The starting design is a 77-residue minibinder that lays its second and third helices against IstB, the helper ATPase of an IS21-like element from the Terrabacteria group.

Target sequence: MSDLLYEKVHARLEQLKCKSMADQMDAVAQQAAQAEWSYLEFLDHLLDVELVARQDRDVTMKTKLAHFPFHKRLDTFDFSFQPSVNERQMRELATARFLAHGENILLLGPPGVGKTHLAIALGIEAIAQRHSVYFLTMVDLLEMLNRDAKEDRLTHRLRTLCKPKLLILDEMGYFPLDRMAAQFLFQLISRRYQKGSIILTSNKSFGDWGDIFTDHVLASAILDRLLHHSTTINIRGHSYRLRQKQKAGVFSELEPTHKEGLELN

Starting binder sequence: MVEFDVENMTSEELAKEALEEAEKLAKKYEGNEELKRKLQNLKILYEQSKGKNSKFLKMIALVMFRQFEREFEKAKQ

All structures and changes in binding described here are computed, and none has been confirmed by measurement.

Binder helix 2 supplies much of the polar contact. Its Arg37 forms a salt bridge with target Glu103, Lys38 hydrogen bonds to the backbone of target His228, and Asn41 hydrogen bonds to the target strand residues Ser230 and Thr232. Further along, Ile44 and Leu45 rest against target Phe206. Helix 3 is more hydrophobic: Phe56, Ile60 and Met64 cover a target patch that includes Phe206, Trp209, Leu223 and Leu227, while Gln67 hydrogen bonds to target Asp224.

The L45E variant is built from the starting design and is predicted to be a far weaker binder. Binder Leu45 lies against the ring of target Phe206, whereas with glutamate the complex has no reliable modelled arrangement. A likely reason is the cost of taking a carboxylate out of water and placing it on a nonpolar surface.

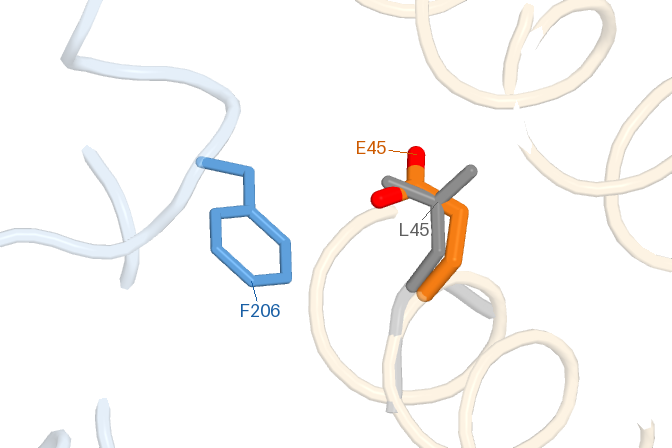
L45E beside target Phe206, with the old side chain in gray, the new one in orange and the target in blue. The close-ups each come from a single predicted structure, whose polar contacts are dashed; a bond that most other predictions lack is treated as absent in the text.

For Q48Y/I60S, the computed verdict on binding is strongly unfavorable. Binder Gln48 touches target Ser205 and hydrogen bonds to the Phe206 backbone, while binder Ile60 meets target Leu223. The variant cannot be placed with confidence. Tyrosine may crowd its site and serine may leave a hydrophobic gap, but the two effects cannot be separated here.

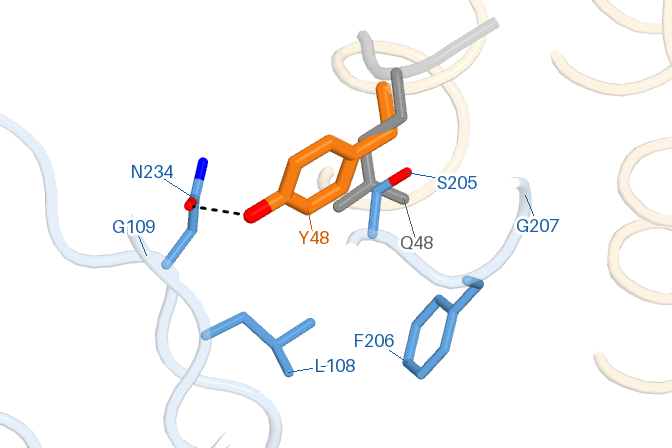
Q48Y among target Ser205, Phe206, Gly207 and their neighbors.

The predicted affinity of K38F comes out far behind that of the starting design. On helix 2, phenylalanine still touches target His228, but it cannot donate the hydrogen bond that lysine gives to that residue's backbone. This suggests that ring contact is a poor substitute for the polar link.

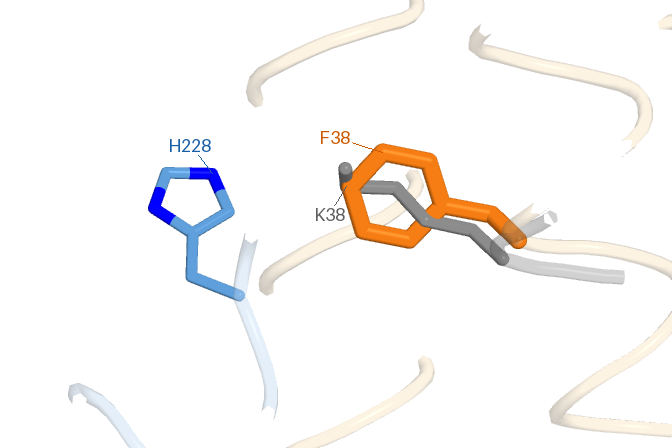
K38F next to target His228.

With E34D, the modelled hold on the target is essentially unchanged. Both glutamate and the shorter aspartate put a negative charge from helix 2 near target Glu103, so any repulsion presumably persists. The mutation is not carried forward.

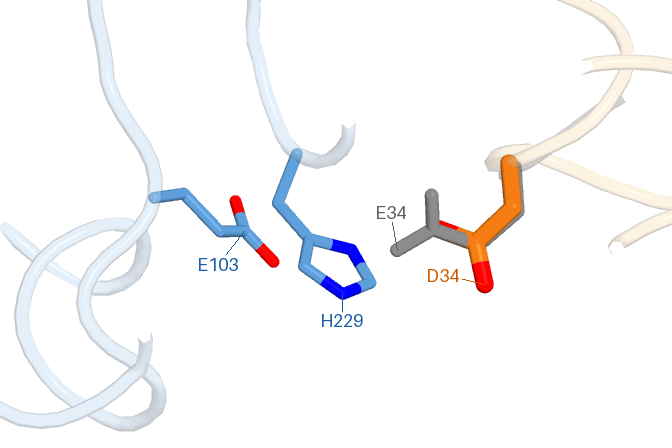
E34D with target Glu103 and His229.

Against the starting design, N41D is predicted to lose heavily on binding. Binder Asn41 hydrogen bonds to target Ser230 and Thr232, but no dependable pose emerges with aspartate. Although the two side chains have almost the same shape, aspartate lacks the amide donor and brings a charge, either of which could be costly against this strand.

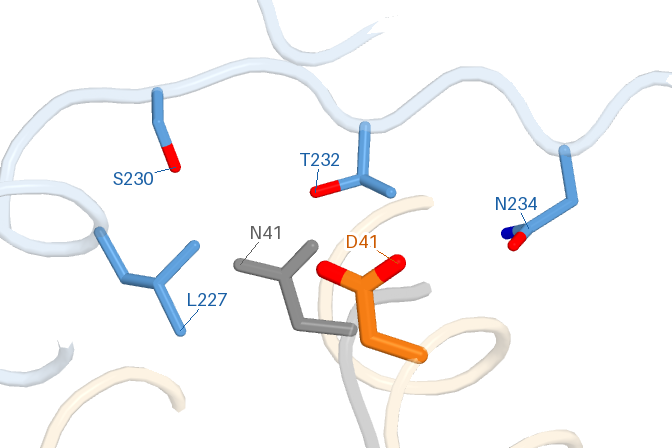
N41D with target Leu227, Ser230, Thr232 and Asn234.

Under Q48G, predicted binding is better, and this variant becomes the best design so far. Glycine gives up the hydrogen bond to the target Phe206 backbone and only grazes Ser205 and Gly207. Binder Phe56 also loses contact with target Leu223. These losses do not explain the gain, though removing a side chain may let helix 2 settle more comfortably against the target backbone.

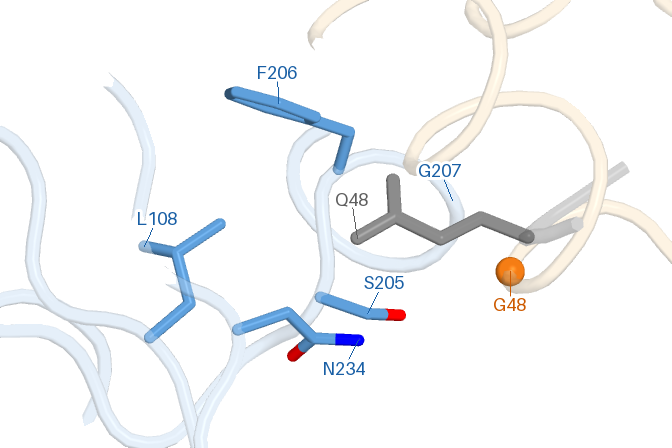
Q48G facing target Ser205, Phe206 and Gly207.

The R37Y variant, built on the Gly48 design, is expected to be a much weaker binder. Binder Arg37 pairs with target Glu103 and leans on Thr231, whereas tyrosine only brushes Ser230 and Thr231. Other helix 2 contacts go too, including that of Leu45 with target Phe206, although binder Met59 gains target His216. The cost may come from the lost charge, from a rigid ring disturbing the helix's fit, or both.

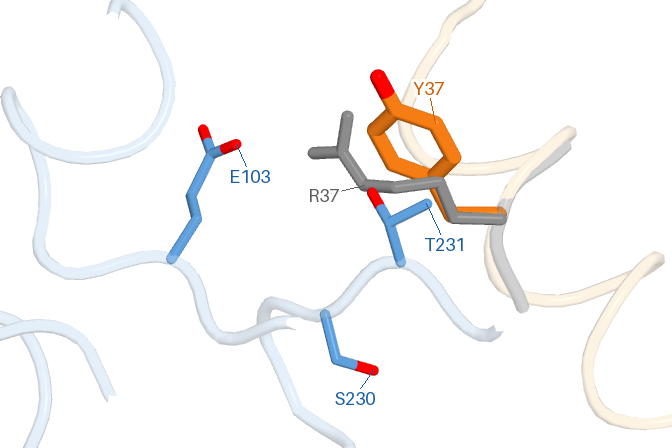
R37Y near target Glu103, Ser230 and Thr231.

For K52L, the predicted verdict is unfavorable relative to the best design so far. Lys52 sits in the binder loop between helices 2 and 3 and forms a salt bridge with target Asp208. Leucine trades this for contact with target Gly207, and a hydrogen bond from binder Glu34 to target His229 also disappears. The charge pair appears to be worth more than the new nonpolar contact.

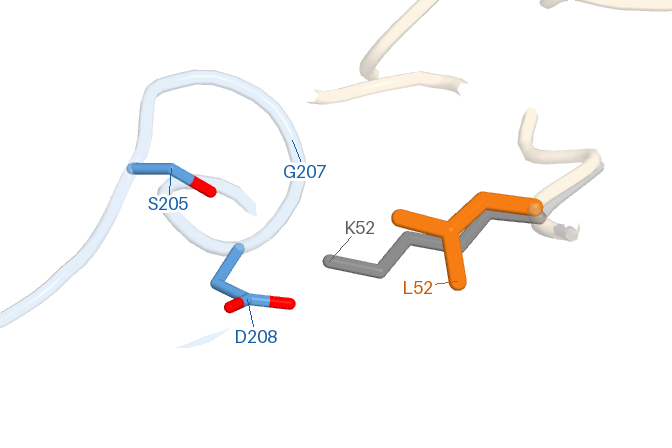
K52L with target Ser205, Gly207 and Asp208.

The computed affinity of N41Q/M59F comes out far behind the best design so far. Binder Gln41 keeps the hydrogen bonds to target Ser230 and Thr232 despite its extra length. On helix 3, Met59 lies against target Ala219 and Ser220, while phenylalanine meets His216 instead, and nearby binder Phe56 exchanges target Phe213 for Leu223. Either mutation could be responsible; keeping the same hydrogen bond partners does not guarantee the same fit.

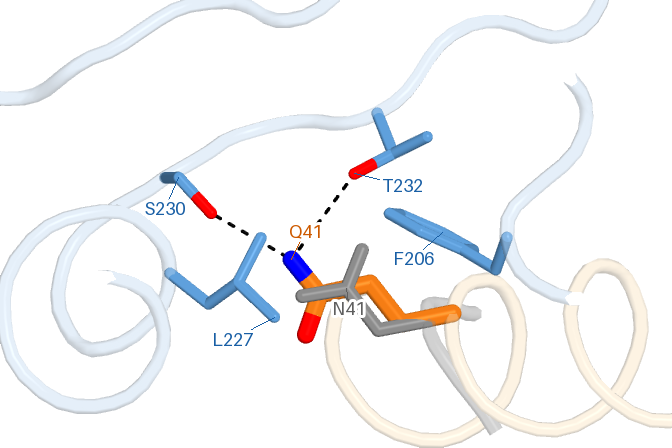
N41Q with target Phe206, Leu227, Ser230 and Thr232.

With N41R/L45I, the binder's predicted hold loosens sharply, and no trustworthy pose remains. The mutations replace both the amide that bonds to target Ser230 and Thr232 and the leucine that meets target Phe206. Arginine may be too long and charged for its site, and isoleucine branches closer to the backbone than leucine, but their shares in the loss are unknown.

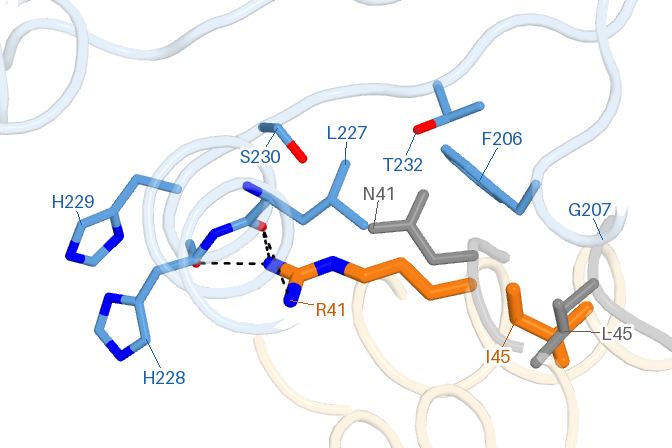
N41R/L45I with target Phe206, Ser230, Thr232 and surrounding residues.

Against the best design so far, Q40D/I44M is expected to lose by a wide margin. Binder Gln40 only skims target Thr232, and aspartate makes no lasting contact. Methionine at binder position 44 keeps target Thr232 and Asn234 but misses Phe206, which isoleucine reaches. Binder Glu34, Arg37 and Asn41 also shed contacts, suggesting that the pair unsettles helix 2 along the target strand.

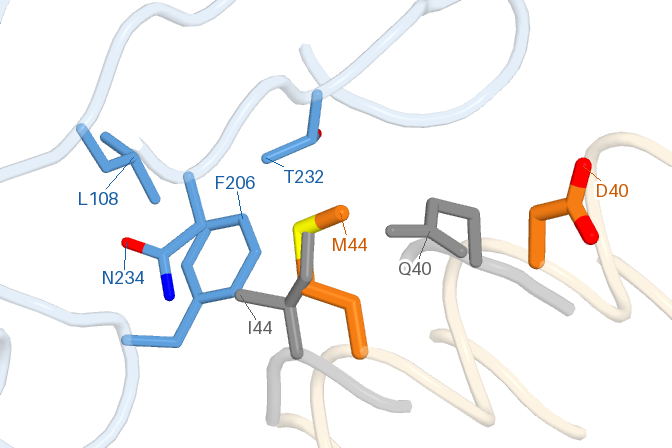
Q40D/I44M with target Leu108, Phe206, Thr232 and Asn234.

Under Q40Y/I60F, modelled binding is better, and both mutations join Gly48 in the best design so far. Binder Tyr40 lies on target Thr232 and Asn234, where glutamine made only a glancing contact. Binder Phe60 keeps isoleucine's partners, target Phe206 and Leu223, and extends to Trp209 and Leu227. The surroundings adjust as well: binder Asn41, for example, loses its bond to target Ser230 and now touches Phe206. Broader coverage by the rings plausibly outweighs such losses, though neither mutation can be credited alone.

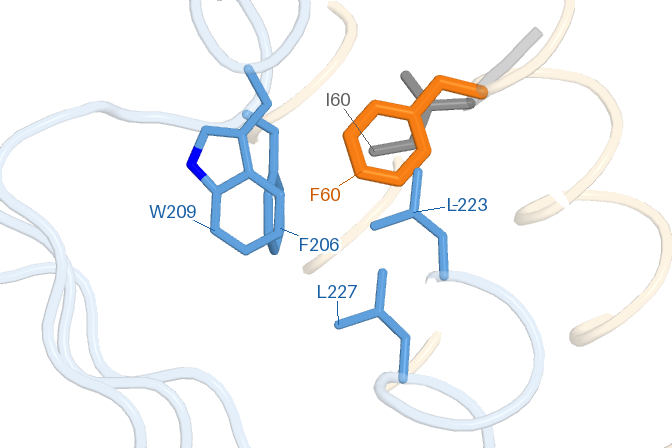
I60F among target Phe206, Trp209, Leu223 and Leu227.

The Y40E/F60M variant, built from this new design, is predicted to be neither clearly stronger nor weaker. Binder Glu40 hardly reaches target Thr232, and Met60 keeps target Phe206, Trp209 and Leu223 but not Leu227. Recovered contacts may compensate: binder Met64 takes up Leu227, Arg37 pairs with target Glu103, and Asn41 bonds to target Ser230 again. The rings therefore seem replaceable as a pair, but Tyr40 and Phe60 stay.

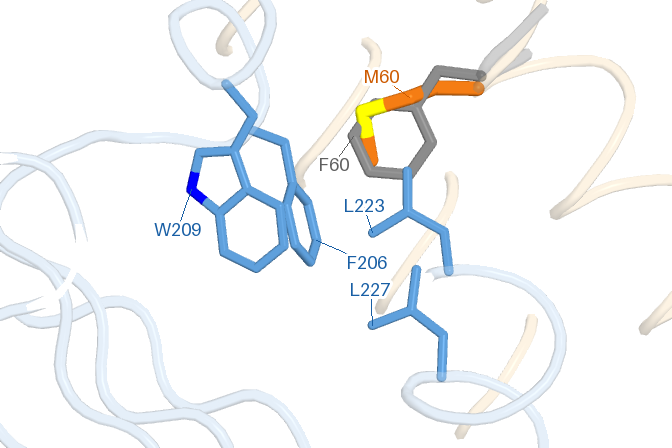
F60M among target Phe206, Trp209, Leu223 and Leu227.

For R37K/K52M, the computed verdict is strongly unfavorable. In the best design so far, binder Arg37 rests on target Thr231 without pairing with Glu103, and lysine restores that salt bridge. Binder Met52, however, loses both the salt bridge to target Asp208 and a hydrogen bond to the Gly207 backbone, retaining only a faint touch on Gly207. This echoes K52L, although replacing arginine may carry its own cost.

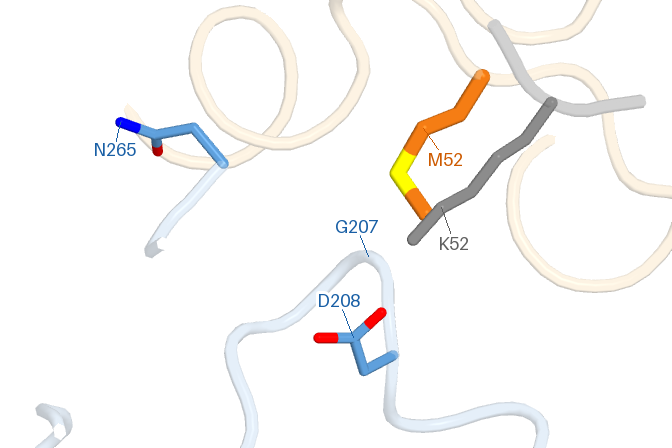
K52M with target Gly207, Asp208 and Asn265.

The predicted affinity of Q67R comes out behind the best design so far. On helix 3, Gln67 hydrogen bonds to the backbone of target Leu223 and Asp224 and lies against Leu227 and His228. Arginine adds a salt bridge to Asp224 and hydrogen bonds to target Tyr193 and His228, but lets go of Leu223 and Leu227. The new bonds look attractive, so the contacts do not readily explain the result; perhaps the smaller, neutral amide is cheaper to bury.

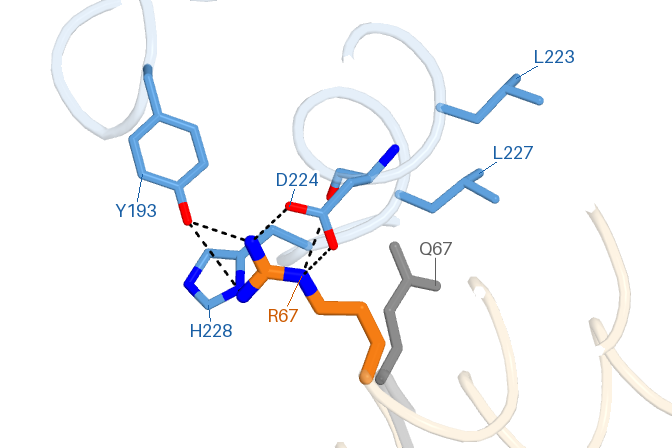
Q67R with target Tyr193, Leu223, Asp224, Leu227 and His228.

With K52R/L57A, the modelled hold on the target loosens greatly. Arginine in the binder loop preserves the salt bridge to target Asp208 but not the hydrogen bond to the Gly207 backbone. On helix 3, alanine loses the contact that Leu57 makes with the same glycine. Keeping the charge is evidently not enough in this pair, and the fit around target Gly207 may matter too.

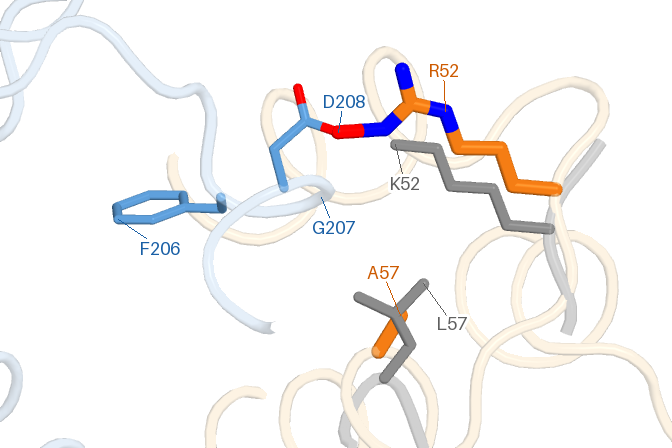
K52R/L57A with target Phe206, Gly207 and Asp208.

The best design overall is Q40Y/Q48G/I60F, which has a confidently modelled interface and is predicted to bind far better than the starting design.

Final binder sequence: MVEFDVENMTSEELAKEALEEAEKLAKKYEGNEELKRKLYNLKILYEGSKGKNSKFLKMFALVMFRQFEREFEKAKQ

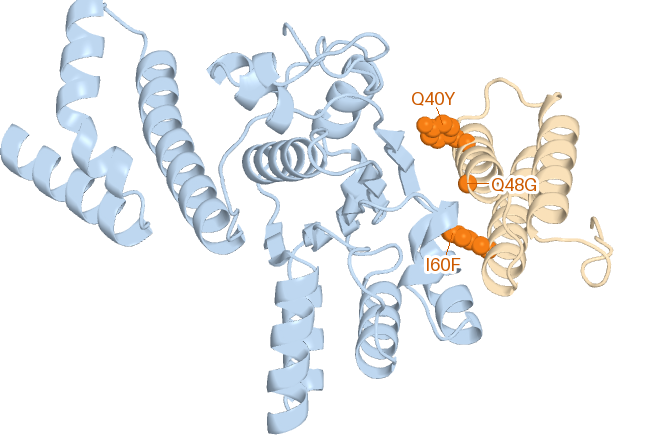
The final complex, with the target in pale blue, the binder in pale orange and the side chains that differ from the start as orange spheres.

Against this target, the predictions favor a binder that covers the hydrophobic patch of Phe206, Trp209, Leu223 and Leu227 with nonpolar side chains. Binder Ile44, Leu45, Phe56, Phe60 and Met64 provide that cover, with Leu57, Met59 and Val63 alongside. Phenylalanine at binder position 60 does well with tyrosine at 40, and methionine with glutamate does about equally well. At position 48, facing target Ser205 and Gly207, glycine is favored over glutamine.

Around this core, the predictions favor particular polar residues on the binder: Arg37 by target Thr231, Lys38 at the His228 backbone, Asn41 at Thr232, Lys52 at Gly207 and Asp208, and Gln67 at the Leu223 and Asp224 backbone. They argue against acids at binder positions 41 and 45, aromatic rings at 37 and 38, a nonpolar residue at 52, and arginine at 67. Longer side chains at 41, methionine at 44, phenylalanine at 59 and small residues at 57 or 60 also call for caution, although that evidence comes only from paired mutations.